Student: The target is an acylphosphatase from Pseudomonadota: MQFQNILQFDKARWMMAKRLTIEGRVQGVGYRASFAGTALALGLAGWVRNRRNGAVEACIDGDAAAIETIILWAKRGPPAALVRNVTIEDAGELLLSDGSFKILPTQ

The starting binder is a nanobody: EVQLVESGGGLVQPGRSLTLSCAASGSNFSNHWDGWYRQAPGKQRELVAAINSASELYADSVKGRFTISRDNAKNSIYLQMNSLRPEDTALYYCARLGGRGSRYSYWGQGTQVTVSS

Folding the sequences together gives this model.
């Protein structure tokens, strides 16, 4: 019973998770650092990384209002960025971690 | 803990203006985000505008008509709404988003804006 209740509670938390694919001139312009700073200020957990195809990819989890805000921010990015597109997908399962936000290595 | 109280809603004719205010109390961090959200009957809540120390963000539906601002000394957030349209009719909420050591957003109880002839 204790494990089942904990798993149900954790699953409910993770249903807010989103995965973003950000395309445009978004690498080499401070995008990841600015995204991470915004996520931390909004209390969001997750990660952000460069992709070898030139995109930035992120996964975010947290309060629905904070997620809405960072998505709107992501469509603009830092001043030097030129964002062409932001694709948003439900992530399903997400971090079981300490709620941190990390910049991950390029994949 | 943060407490938020909205004011300034009302009934106005299309094309008119209103200013919404949100008085915040409790702990305050200088790098936090604040936002205005709205929900019309039968619709999902939507972000209207958000602000932090460096940025102002606007939904496309309100860009050029609405302006968010805040006064950190008064711990208050404002939404100037110009050129109001019937589709702006909604319950408007102020929110303080996340922040240091907190994964929760704080919400006011809302103020009604009705735009009708």
């Amino acid at each position: 019973m204790q494990f089942q209740n904990i798993l149900q509670f954790d699953k409910a938390r993770w249903m807010m998770a989103k995965r973003l694919t950000i395309e445009g001139r978004v690498q080499g312009v401070g995008y990841r650092a600015s995204f991470a700073g915004t996520a931390l200020a909004l209390g969001l957990a997750g990660w952000v990384r460069n992709r070898r195809n030139g995109a930035v990819e992120a996964c975010i989890d947290g309060d629905a209002a904070a997620i809405e805000t960072i998505i709107l921010w992501a469509k603009r990015g830092p001043p030097a960025a030129l964002v062409r597109n932001v694709t948003i997908e439900d992530a399903g399962e997400l971090l079981l971690s300490d709620g941190s936000f990390k910049i991950l290595p390029t994949q | 803990e943060v407490q938020l109280v909205e004011s300034g809603g009302g009934l106005v004719q299309p094309g008119r203006s209103l200013t919404l205010s949100c008085a915040a109390s409790g702990s305050n961090f200088s790098n936090h985000w604040d936002g205005w959200y709205r929900q019309a009957p039968g619709k999902q809540r939507e972000l209207v505008a958000a602000i932090n120390s460096a940025s102002e963000l606007y939904a496309d539906s309100v860009k050029g008509r609405f302006t968010i601002s805040r006064d950190n000394a008064k711990n208050s957030i404002y939404l100037q709404m110009n050129s109001l349209r019937p589709e702006d009719t909604a319950l408007y909420y102020c929110a303080r988003l996340g922040g240091r050591g907190s994964r929760y957003s704080y919400w006011g109880q809302g103020t009604q804006v009705t735009v009708s002839s």

How does it sit on the target?

Tutor: Every structure and outcome here is computed, and none is measured. Numbering runs sequentially along each chain, without an antibody scheme.

The nanobody lies against a mostly helical surface. Its CDR1 Trp33 rests on target Thr38, Ala41, Leu42 and Thr69. In CDR2, Leu57 meets target Leu72 and Trp73, and Ser55 hydrogen-bonds to target Arg76. In CDR3, Leu97 touches target Leu42 and Thr69, and Ser105 hydrogen-bonds to target Asp63.

The framework also takes part. Its Tyr37 hydrogen-bonds to target Thr69 and the Ala65 backbone, its Trp107 covers that alanine, its Leu47 lies against target Glu68, Thr69 and Leu72, and its Arg45 forms a salt bridge with Glu68. This design is the first template, meaning the best so far, from which each mutant is made.

Student: Do L97F, G99L, R103A and S105T together make the association less stable?

Tutor: Yes, it is predicted to be far less stable. Binder Phe97 keeps target Leu42 but trades Thr69 for Ala65 and Ala66. Binder Ala103 gains a backbone hydrogen bond with target Gly43, while binder Leu99 only grazes the surface. The nanobody shifts, losing the hydrogen bond to target Asp63 and the salt bridge. No single mutation can be blamed.

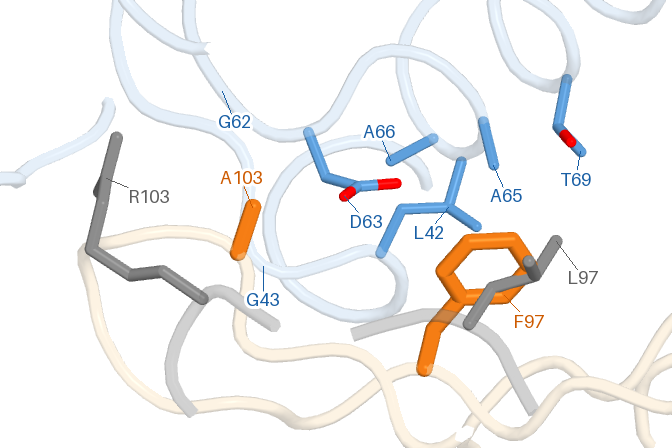
L97F and R103A, with old side chains gray, new ones orange, and target residues including Leu42, Gly43 and Ala65 blue. In every panel, a dashed line is a polar contact in that particular model; the text follows the consensus of the predictions, so the two can differ.

Student: Does the L57D mutant bind less well than the template?

Tutor: Yes, far less well in the prediction. The leucine lies against target Leu72 and Trp73, whereas aspartate yields no reliable pose. Burying a charge on that hydrophobic patch is probably costly.

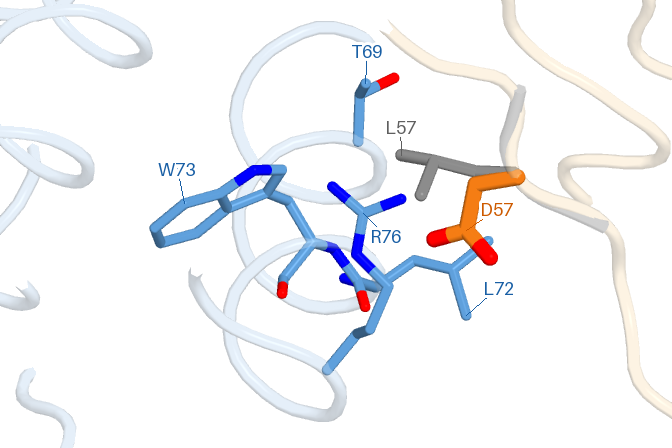
L57D beside target Leu72 and Trp73.

Student: Is L57Y neutral for binding?

Tutor: No, it is predicted to be very detrimental, and the binder cannot be placed with confidence. Tyrosine offers a hydrophobic ring, so the patch on target Leu72 and Trp73 may also require leucine's size and shape.

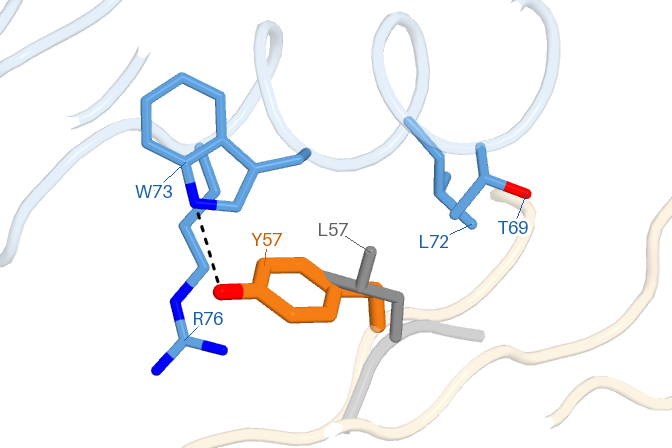
L57Y with target Thr69, Leu72, Trp73 and Arg76.

Student: After S55V, does the nanobody bind more or less avidly?

Tutor: More avidly, the prediction suggests. The pose shifts, and serine's hydrogen bond to target Arg76 gives way to valine packing against that residue. Arginine has a long hydrocarbon stem, so a nonpolar neighbour may suit this spot. This mutant becomes the template.

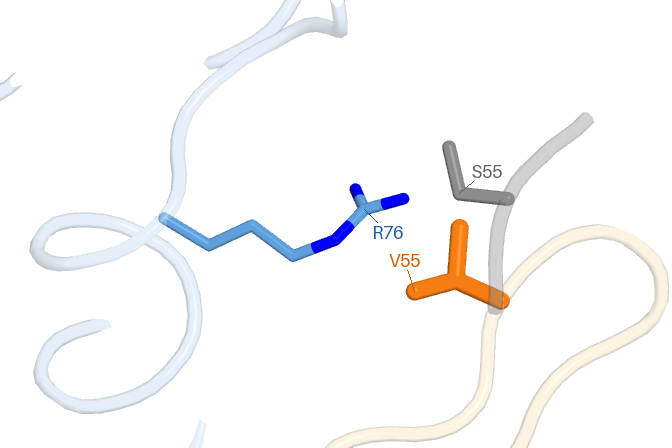
S55V beside target Arg76.

Student: Does the mutant with W33Y, A50G, R103L and S105T lose affinity?

Tutor: Yes, predicted affinity falls sharply, and no dependable pose emerges. In the template, binder Trp33 spans target Thr38, Leu42, Thr69 and Trp73, and binder Ser105 bonds to target Asp63, while the other mutated residues only brush the surface. Tyrosine may cover tryptophan's patch poorly, but that mutation is not isolated.

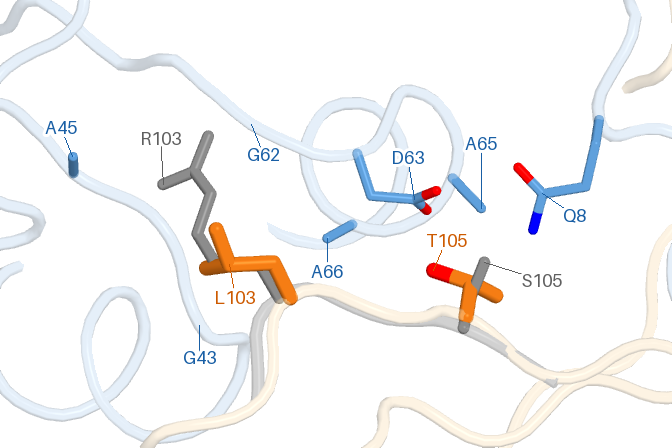
R103L and S105T near target Gly43, Asp63 and Ala65.

Student: After Y104K, does binding go down?

Tutor: No, predicted binding stays about level, and the template is kept. The pose moves, but neither tyrosine nor lysine holds a steady contact with the target, which probably explains the tolerance.

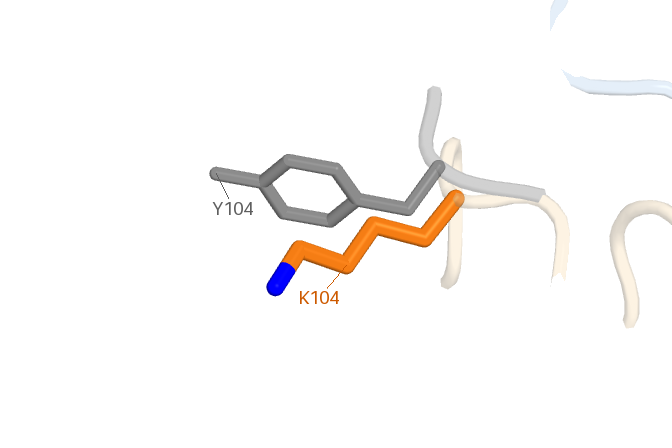
Y104K, with no target residue near enough to draw.

Student: Do L57P and L97R destabilize the association?

Tutor: Yes, greatly, according to the prediction. In the template, binder Leu57 meets target Leu72 and Trp73, and binder Leu97 meets target Leu42 and Ala65. The mutant has no trustworthy placement. Proline may distort the backbone, and arginine brings charge to a nonpolar site, so either could be responsible.

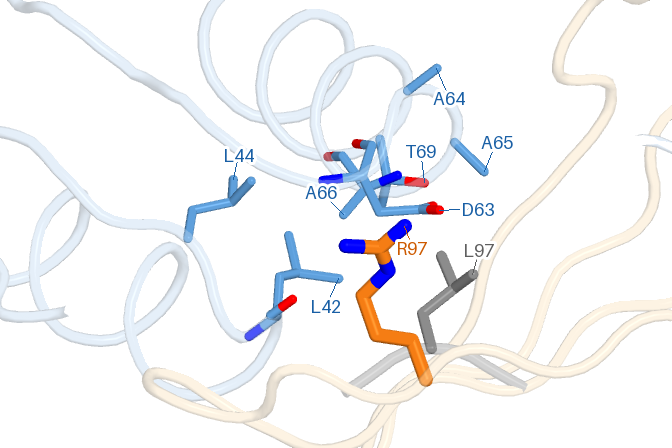
L97R among target Leu42, Ala65, Ala66 and Thr69.

Student: With W33L, G99W, S102L and R103Y, does it bind less well than the template?

Tutor: Yes, it is expected to bind far less well, and its pose is uncertain. Leucine probably cannot fill the space of binder Trp33, and a bulky replacement for binder Gly99 may disturb its backbone hydrogen bond with target Ala41. The other mutations replace only glancing contacts, though they could contribute.

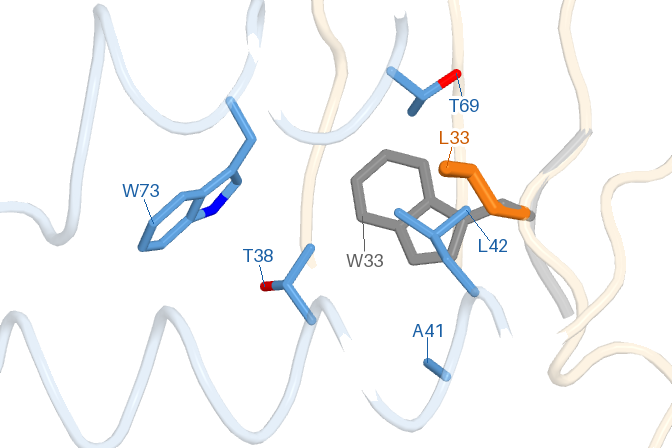
W33L with target Thr38, Ala41, Leu42, Thr69 and Trp73.

Student: Is the pair G99D and S105T neutral?

Tutor: No, it is predicted to be beneficial. Binder Thr105 keeps the hydrogen bond to target Asp63, while binder Asp99 loses glycine's bond to target Ala41 and has no steady partner. Elsewhere, binder Leu97 gains packing with target Ala66, and binder Arg103 with target Gly43. CDR3 may be settling more snugly. Both mutations join the template.

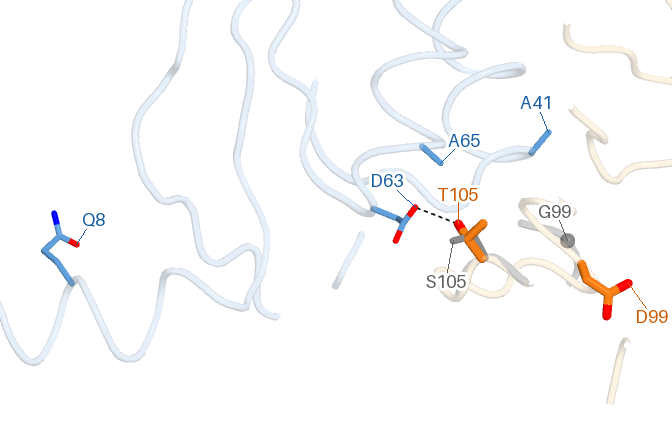
S105T and G99D with target Ala41, Asp63 and Ala65.

Student: After D34M, A54Q, L97I and S102T, is binding more or less avid?

Tutor: More avid, as modelled. Binder Ile97 keeps leucine's contacts with target Leu42, Ala65 and Ala66, and the other new residues make no lasting contact. Binder Asp99 gains a backbone hydrogen bond with target Leu42, and binder Thr105 reaches target Ala65, although binder Leu47 loses a backbone hydrogen bond to target Glu68. The benefit may be indirect and cannot be assigned to one mutation. All four enter the template.

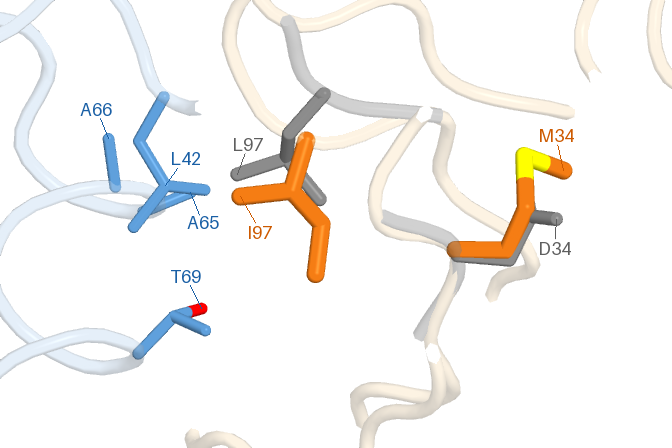
L97I and D34M with target Leu42, Ala65, Ala66 and Thr69.

Student: Do T102E, Y104T, T105K and Y106L cost affinity?

Tutor: Yes, the predicted loss is large. Binder Lys105 gives up threonine's contacts with target Asp63 and Ala65. Binder Thr104 bonds to that aspartate instead, while positions 102 and 106 stay unengaged. Binder Trp33 also loses target Thr38 and Trp73, and binder Tyr37 its bond to the target Ala65 backbone, suggesting that the disturbance reaches the core.

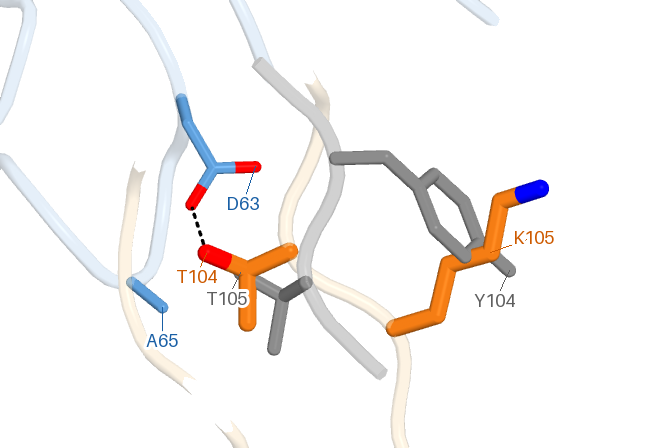
T105K and Y104T beside target Asp63 and Ala65.

Student: With M34D, V55G, I97P and D99S, does binding go down?

Tutor: Yes, predicted binding goes down. Binder Gly55 loses the packing against target Arg76, binder Pro97 misses target Ala65, and binder Ser99 lacks the backbone bond to target Leu42. Binder position 34 still has no steady contact. These losses plausibly add up.

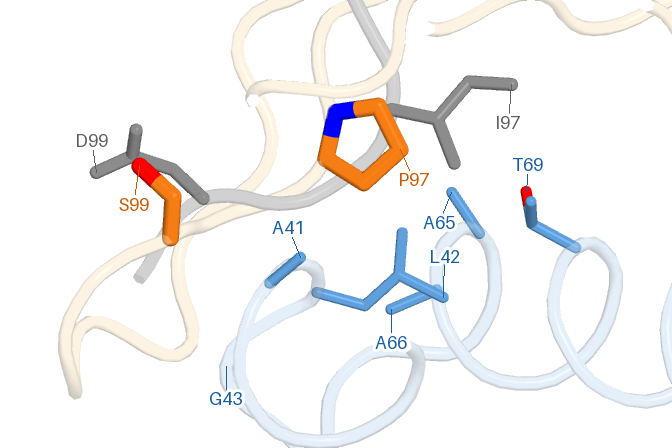
I97P and D99S near target Ala41, Leu42, Ala65 and Ala66.

Student: Do I97L, D99G, Y104K and T105S make the complex less stable?

Tutor: Yes, its computed stability is lower. Binder Leu97 touches target Thr69 in place of Ala66, and binder Gly99 loses the backbone bond to target Leu42. Binder Ser105 still bonds to target Asp63 but no longer rests on Ala65, probably for want of threonine's methyl group. Since Y104K alone looks neutral in an earlier template, the three reversions are the likelier cause.

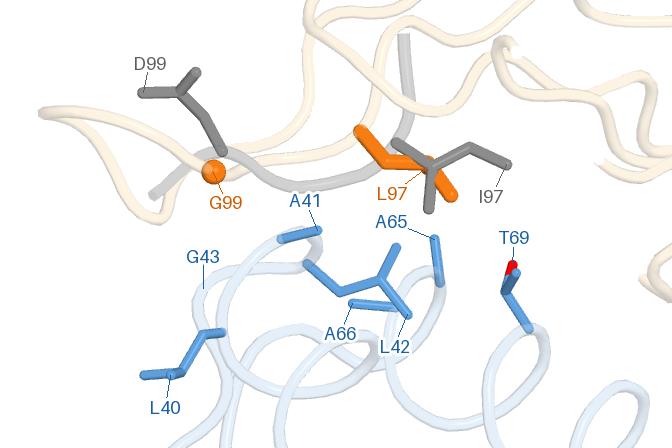
I97L and D99G with target Leu42, Ala65, Ala66 and Thr69.

Student: Does the mutant with I97D, Y104H, T105I and Y106G bind less well?

Tutor: Yes, much less well by prediction, with no convincing pose. Binder Asp97 would put a charge against nonpolar target Leu42, Ala65 and Ala66, and binder Ile105 has no hydroxyl for target Asp63. Both are plausible causes, whereas the two replaced tyrosines have no steady contacts to lose.

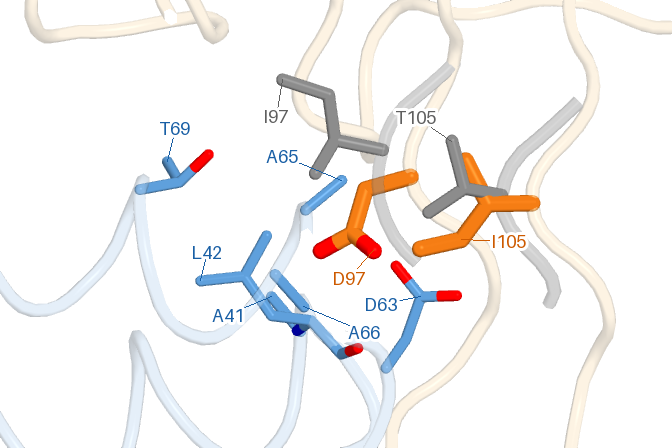
I97D and T105I near target Leu42, Asp63, Ala65 and Ala66.

Student: Are V55E and L57Q together a neutral change?

Tutor: No, they are predicted to be strongly detrimental, leaving the pose unresolved. Glutamate might seem a natural partner for target Arg76, but the pair removes the nonpolar side chains covering that residue and target Leu72 and Trp73. The result fits the other replacements of binder Leu57, so glutamate's own effect is unknown.

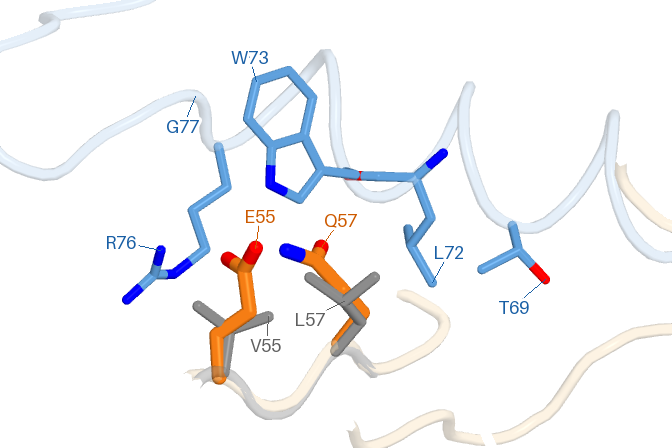
L57Q and V55E beside target Leu72, Trp73 and Arg76.

Student: After R100P and Y104K, does it bind more or less avidly?

Tutor: Apparently neither, as predicted binding looks unchanged. Binder position 100 moves its packing from target Leu40 to Ala41, and binder Lys104 just skims target Asp63. Binder Asp99 loses its backbone bond to target Leu42, so that bond seems dispensable here. The template stays.

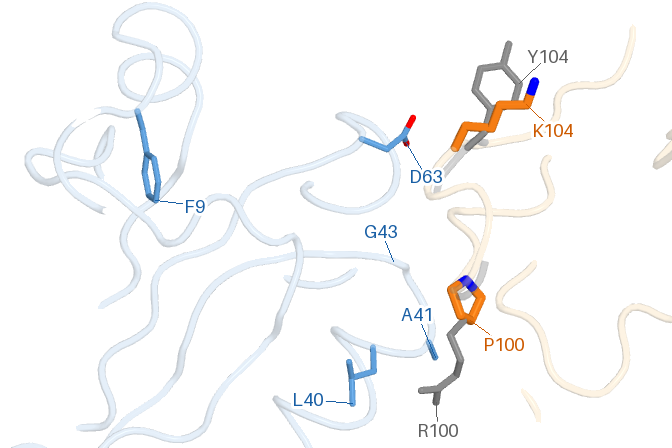
R100P and Y104K with target Leu40, Ala41 and Asp63.

Student: Does the mutant with V55M and Y58L lose affinity?

Tutor: No, predicted affinity is roughly preserved. Binder Met55 leans on target Trp73 instead of Arg76, consistent with a nonpolar side chain being useful here. Binder position 58 hardly reaches target Leu72 either way. Neither mutation is carried forward.

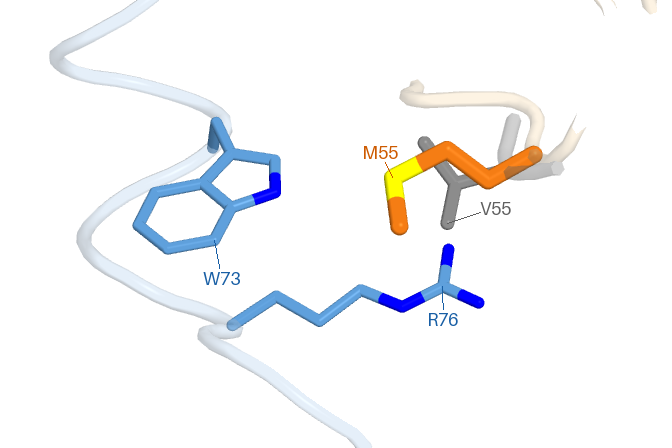
V55M beside target Trp73 and Arg76.

Student: After D99N and R103G, does binding drop?

Tutor: No, it stays about level in the prediction, and the template stands. Binder Asn99 keeps the backbone bond to target Leu42, so a negative charge seems unnecessary. Removing binder Arg103 sacrifices packing with target Gly43 and a hydrogen bond to the backbone of target Gly99, but also takes a positive charge away from target Arg13. These effects may cancel.

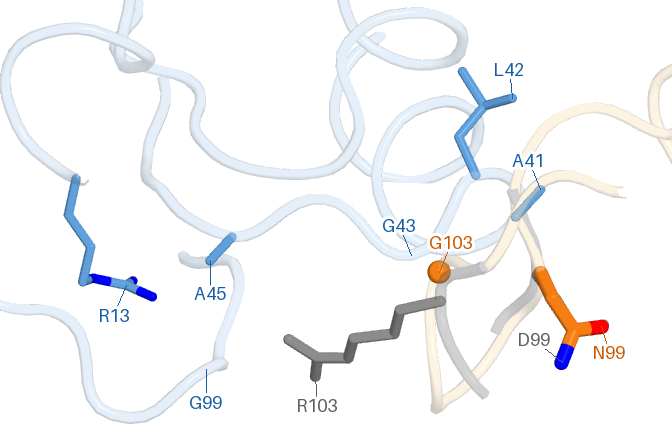
R103G and D99N with target Arg13, Leu42, Gly43 and Gly99.

Student: Which design is best overall?

Tutor: It carries D34M, A54Q, S55V, L97I, G99D, S102T and S105T. Its interface is confidently modelled, and it is predicted to bind far better than the start: EVQLVESGGGLVQPGRSLTLSCAASGSNFSNHWMGWYRQAPGKQRELVAAINSQVELYADSVKGRFTISRDNAKNSIYLQMNSLRPEDTALYYCARIGDRGTRYTYWGQGTQVTVSS

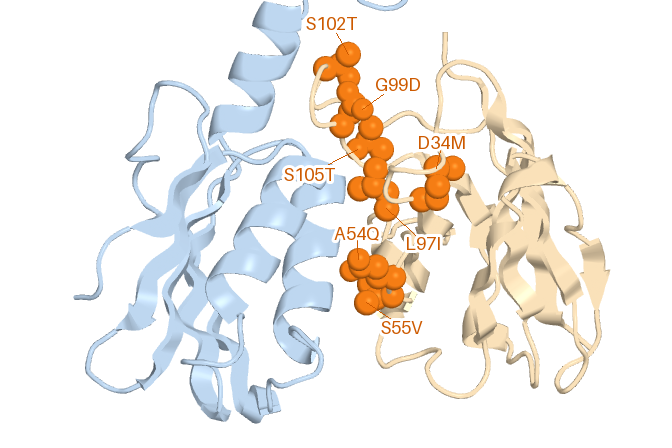
The final complex, with the target pale blue, the binder pale orange, and side chains that differ from the start as orange spheres.

Student: What does this target want from a binder?

Tutor: The predictions favor well-fitted nonpolar cover for its helices. That means binder Trp33 across target Thr38, Leu42, Thr69 and Trp73, binder Leu57 on target Leu72 and Trp73, and a branched aliphatic residue such as binder Ile97 on target Leu42, Ala65 and Ala66. Binder position 55 suits valine, and apparently methionine. Framework Tyr37, Leu47 and Trp107 complete the surface, though no mutant tests them.

At binder position 105, the predictions favor a small hydroxyl side chain for target Asp63, with threonine also able to reach target Ala65. Aspartate or asparagine serves at binder position 99, and positions 100, 103 and 104 tolerate some change.

They argue most directly against replacing binder Leu57. With less certainty, because those mutations come in groups, they also disfavor shrinking binder Trp33, putting a charge at position 97, and removing the hydroxyl at position 105.